The target is a PRC-barrel domain-containing protein from Candidatus Micrarchaeota.

Target sequence: MTMRLSRLYGMDIYSDAGKYLGRVIDLILDLEKGEVVRMTMQPLTTVSREEARKILREASVLYKNVKSVEDVVVVTKGTAAEKLMELPEEEVRGYGR

Starting binder sequence: DPDESFVVARRPVRLGGYDFTVEFGPDPDEDDSDRLWVAVYLVGEGSLPLPPRLTLEVPKDPSPAERDRYAAAAARILVAVRRDEPVDISLSQ

Folding the sequences together gives this model.
């Protein structure tokens, strides 16, 4: 599969709740499958094995978990959307206010 | 290895007018031990302030020919990233 990987570097990553998680710094690829496996938000070079494990655990995302349909990872359904769905109609501001 | 990095082998690769360092090491999570990491990055002879980086997950215990293929693939992909070009991210040789 042909990809323009340059566009992933520097992308902002948000959770589906709208929390900013970080920016893409490094990519991990599986060449046998021709897929991006993981994106990290900290560089992996010249770090100890323990630091690399920490980065994978705490500062990376699996590519398969990306929900964006654009070149930017954007999740609009989050706290604000959930609050609106949970609010009574009077909070929608159309209830005579 | 001066920083106790996960690198067990290192080789230079020159491609597309760039110099790369390609480093081979075990997956840093040794409990998931069936994969090898191949990290590739530009050597500072380019004009880039901080070059993009790439890590590959490949099967453990590659033959010398497979190592050459992985290093060449990693360098080819980074050249395409550097040039903002589409690239096939599968092994193609």
């Amino acid at each position: 599969m042909t990809m323009r990987l340059s566009r992933l570097y520097g992308m902002d990553i948000y959770s589906d709740a709208g929390k900013y998680l970080g920016r893409v710094i490094d990519l991990i690829l599986d060449l046998e499958k021709g897929e991006v496996v993981r994106m990290t938000m900290q560089p992996l070079t010249t770090v100890s094995r323990e630091e690399a494990r920490k980065i994978l655990r705490e500062a990376s995302v699996l590519y398969k978990n990306v929900k964006s349909v654009e070149d930017v990872v954007v999740v609009t359904k989050g706290t604000a959307a959930e609050k609106l769905m949970e609010l009574p109609e009077e909070e929608v501001r159309g209830y005579g206010r | 290895d001066p920083d106790e990095s996960f690198v067990v082998a290192r080789r230079p690769v020159r491609l597309g007018g760039y110099d790369f360092t390609v480093e081979f090491g075990p997956d840093p999570d040794e409990d998931d031990s069936d994969r090898l990491w191949v990290a590739v990055y530009l050597v500072g002879e380019g004009s880039l302030p901080l070059p993009p980086r790439l890590t590959l997950e490949v099967p453990k215990d590659p033959s010398p020919a497979e190592r050459d293929r992985y290093a060449a693939a990693a360098a080819r992909i980074l050249v395409a990233v550097r040039r903002d070009e589409p690239v096939d991210i599968s092994l193609s040789q």

All structures and all effects of sequence changes described here are computed predictions, not measurements.

## Trial 1

R53S and E57L together give a large gain in predicted affinity. On the binder's fifth strand, S53 keeps the backbone hydrogen bond to target Y9 and trades arginine's contacts with target P43 and T45 for a hydrogen bond to target D26. L57 retains backbone pairing with target L29 and offers target I28 a nonpolar neighbour in place of a charged one. Either edit could be responsible, and both enter the baseline.

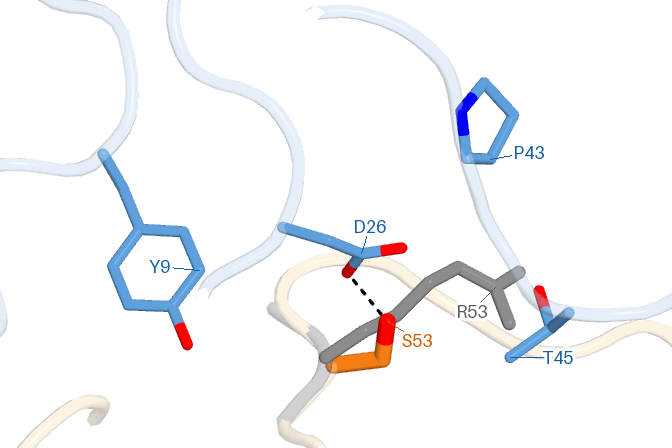
R53S near target Y9, D26, P43 and T45, with the old side chain gray, the new one orange and target residues blue. Each close-up shows one of several predicted models, with close polar atoms joined by dashes; the description keeps to bonds found in a majority of the models.

## Trial 2

With S53N and L57V, the binder is predicted to be on par with the baseline. N53 still bonds to target Y9 and D26, while the shorter V57 leaves target I28 but stays paired with target L29. Both positions appear to allow some latitude. The baseline is unchanged.

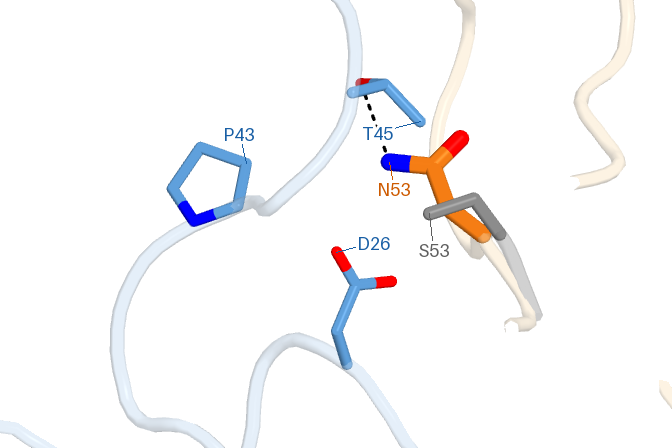
S53N near target D26, P43 and T45.

## Trial 3

P52S and I89L, both in loops, leave modelled binding essentially unaltered. S52 releases target Y9, but binder P51 takes up that contact. L89 exchanges target L5 and L29 for L31 and bonds to the backbone of target M1. These substitute contacts may offset the losses. Neither edit is kept.

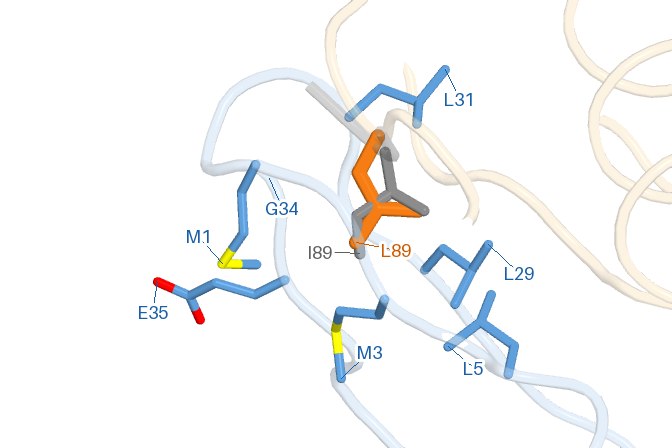
I89L near target M1, M3, L5, L29, L31, G34 and E35.

## Trial 4

After E4Q and P28W, predicted affinity is maintained. Binder E4 only grazes target V47, whereas Q4 forms a backbone hydrogen bond with target R49, to which binder D27 loses its own. Loop residue 28 shifts from target A52 to L44 and L56. The larger hydrophobic side chain brings no evident net benefit, and the baseline stands.

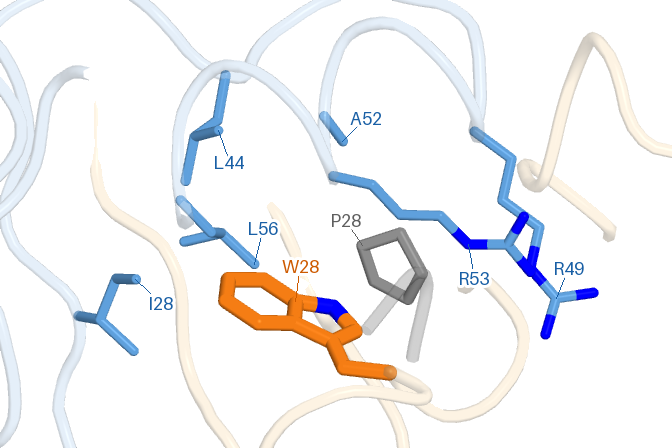
P28W near target I28, L44, R49, A52, R53 and L56.

## Trial 5

L50R and P86E yield a binder predicted to outperform the baseline. Position 50, on the fourth strand, has no persistent target contact with either side chain. In the C-terminal loop, P86 rests against target R4; E86 keeps that contact, reaches target M3 and hydrogen-bonds to target T2. An acidic residue plausibly suits this arginine-bearing segment, although its effect is not isolated. Both edits are carried forward.

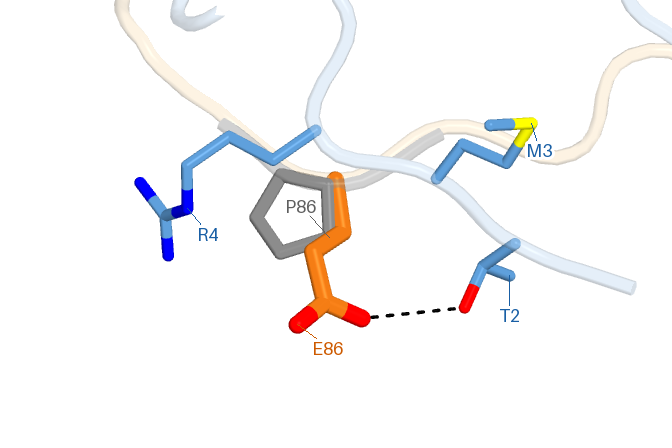
P86E near target T2, M3 and R4.

## Trial 6

A39H produces tighter predicted binding. Alanine on the third strand makes no lasting contact, but histidine lies against target L44 and T45 and hydrogen-bonds to T45. Nearby, binder S53 gains a bond to target T45 and binder L54 a backbone bond to target D26. A ring with polar atoms seems well matched to this partly polar patch. The edit joins the baseline.

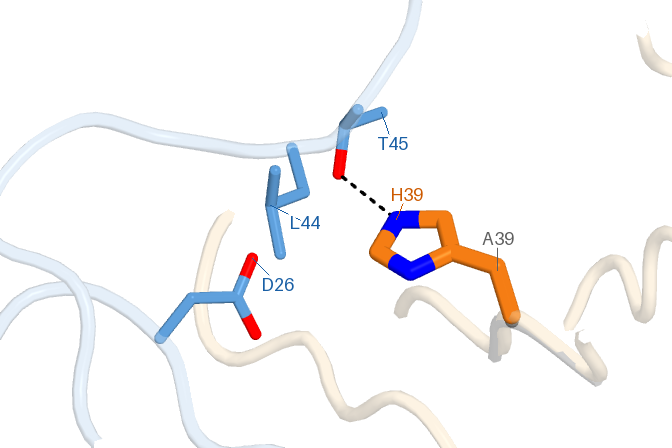
A39H near target D26, L44 and T45.

## Trial 7

With F6L and V81K, predicted affinity falls sharply. Loop residue F6 lies across target S48, R49 and A52, which leucine only brushes. Helix residue V81 nestles against target L5, S6 and Y9, and lysine loses the L5 contact. Reduced nonpolar packing at either site could explain the decline. Both edits are discarded.

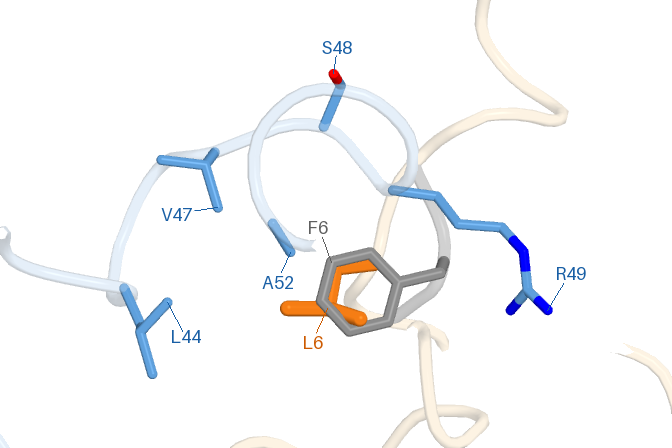
F6L near target L44, V47, S48, R49 and A52.

## Trial 8

L56F is expected to bind less well than the baseline. Both side chains contact target L29 and L31 from the fifth strand. With phenylalanine, however, binder R35 loses its salt bridge to target D30, binder W37 leaves target I28 and binder L54 leaves target L27. The bulkier ring may displace neighbouring parts of the interface. Leucine stays.

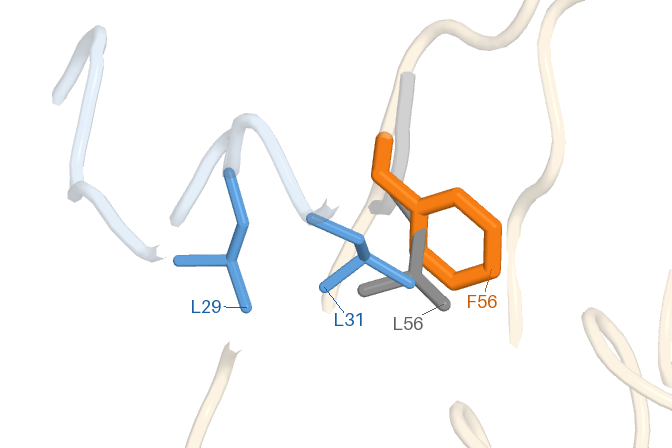
L56F near target L29 and L31.

## Trial 9

Y41G produces much weaker modelled binding. The third-strand tyrosine rests on target T45, and glycine removes that contact; binder L54 also separates from target L27. The ring probably matters for covering T45, though glycine may additionally destabilize the strand. The edit is rejected.

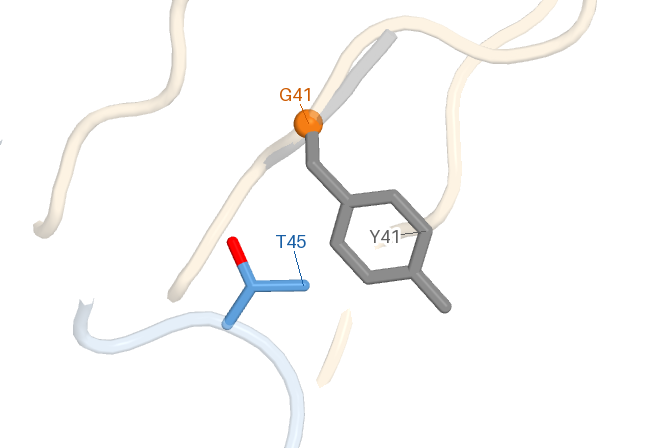
Y41G near target T45.

## Trial 10

D3A and P52V leave predicted affinity about where it was. Binder D3 has only marginal contact with target R49, and alanine has no consistent partner. V52 releases target Y9, and binder P51 again steps in, suggesting that proline at 52 is dispensable. The baseline is retained.

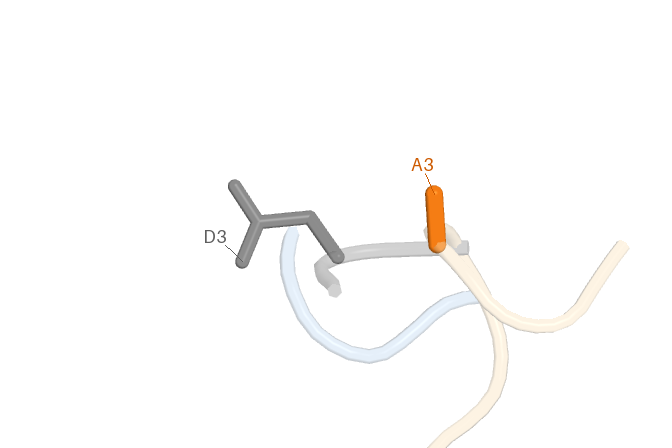
D3A, with the old binder laid onto the new pose and no target residue close enough to be drawn.

## Trial 11

D31E and Y41D give what is predicted to be a far poorer binder. The longer loop residue E31 switches its salt bridge from target R49 to R53, and binder F6 leaves target A52. D41 still touches target T45 and even hydrogen-bonds to it. Together with Y41G, this suggests that a polar bond cannot replace the ring, although D31E may share the cost. Neither is adopted.

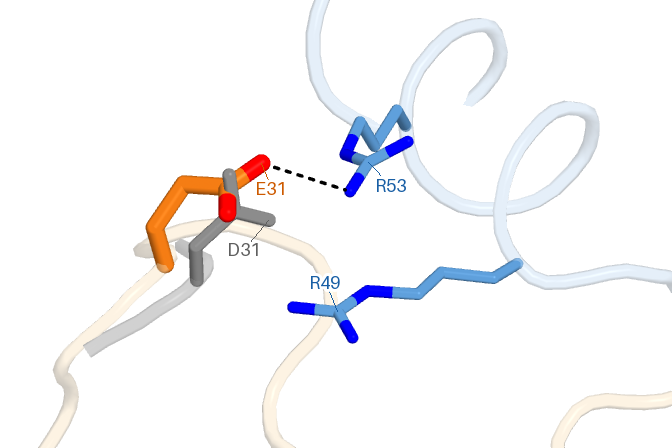
D31E near target R49 and R53.

## Trial 12

H39S weakens predicted binding. Serine scarcely reaches target T45, giving up histidine's hydrogen bond there and its packing against target L44. Binder S53 also loses its bond to T45. Since alanine and serine both fare worse than histidine, this site appears to need reach, which a small hydroxyl group cannot supply. H39 remains.

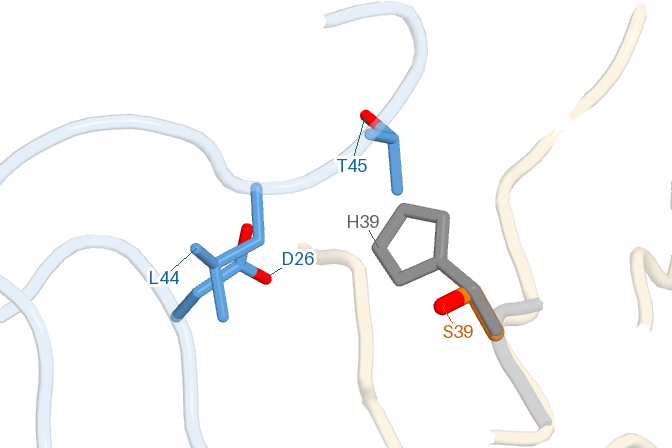
H39S near target D26, L44 and T45.

## Trial 13

After I77T and L91F, predicted affinity is little changed. On the helix, threonine largely gives up isoleucine's contact with target L29. Near the C-terminus, F91 picks up that same leucine and still touches target L31, but loses backbone pairing with it and contact with target E32. One edit may compensate for the other. The baseline stays as it is.

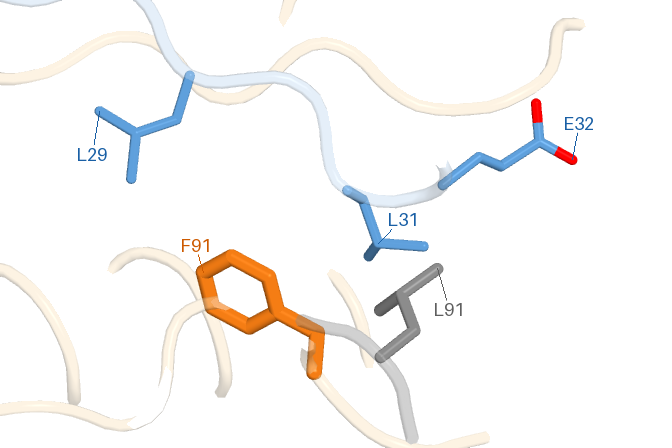
L91F near target L29, L31 and E32.

## Trial 14

T55E and I77F are expected to make a poorer binder than the baseline. E55 preserves backbone pairing with target L27 and L29 and touches more of the target, but brings a negative charge close to target D26. F77 extends from target L29 to L31, while binder I89 loses target L5. Charge repulsion, crowding or both may outweigh the added contacts. Neither edit is kept.

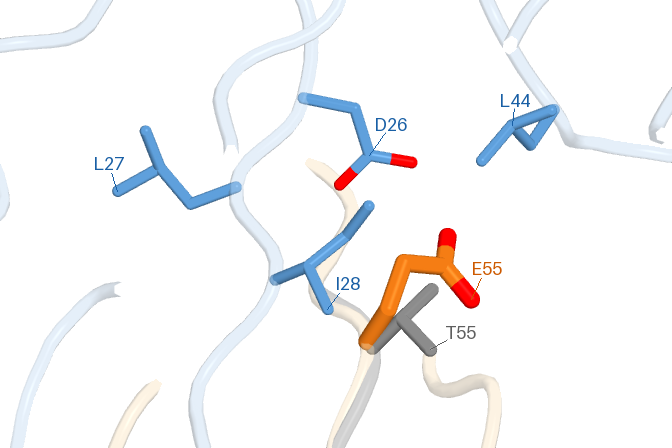
T55E near target D26, L27, I28 and L44.

## Trial 15

L54Y produces far weaker predicted binding. Tyrosine still contacts target L27 and L29, but the backbone bond to target D26 disappears, as do the bonds from binder H39 and S53 to target T45. The larger side chain probably pushes this end of the strand out of position. Leucine is retained.

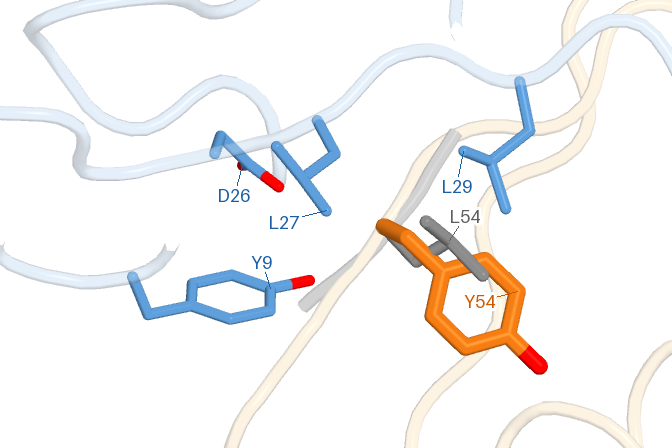
L54Y near target Y9, D26, L27 and L29.

## Trial 16

With S53R and L54M, predicted affinity declines. R53 keeps the backbone bond to target Y9 but lacks serine's hydrogen bonds to target D26 and T45. M54 holds target L29 while losing L27 and the backbone bond to D26, and binder H39 detaches from target L44 and T45. Either longer side chain might disturb this cluster. Both edits are dropped.

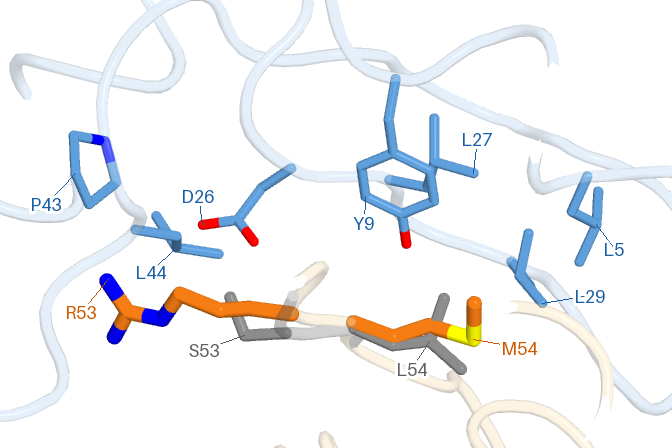
S53R and L54M near target L5, Y9, D26, L27, L29, P43 and L44.

## Resulting design

The best design carries A39H, L50R, R53S, E57L and P86E. It is predicted to bind far better than the starting binder, with a confidently modelled interface.

Final binder sequence: DPDESFVVARRPVRLGGYDFTVEFGPDPDEDDSDRLWVHVYLVGEGSLPRPPSLTLLVPKDPSPAERDRYAAAAARILVAVRRDEEVDISLSQ

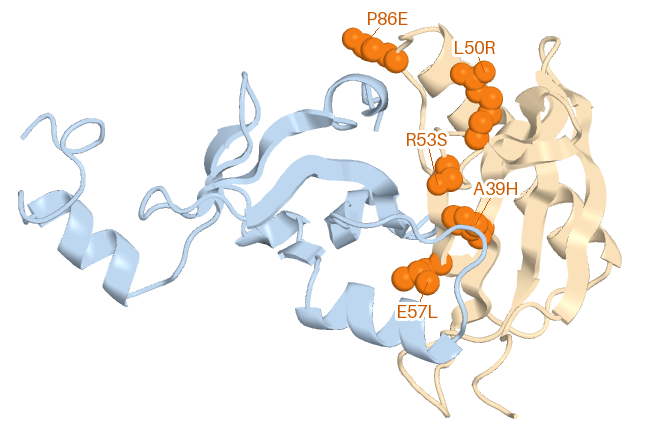
The whole final complex, with the target pale blue, the binder pale orange and side chains that differ from the start as orange spheres.

## What the predictions favor

The predictions favor a binder strand, residues 53–57, running along target D26–L31, with backbone pairing through positions 55 and 57. Its preferred side chains are serine or asparagine at 53, leucine at 54 and 56, threonine at 55, and leucine or valine at 57. Around target L44 and T45, the favored arrangement is a set of rings: binder W37, which was never varied, H39 and Y41.

On the flanks, the best model places binder F6 against target S48, R49 and A52, and binder V81, E86 and I89 against the target's N-terminal segment. Support for these choices comes only from paired edits. Binder positions 3, 4, 28, 52, 89 and 91 appear more tolerant.

The predictions argue against aromatic bulk at binder positions 54 and 56 and small residues at 39 and 41. More tentatively, they disfavor arginine at 53, an acid at 55 beside target D26, and lysine at 81.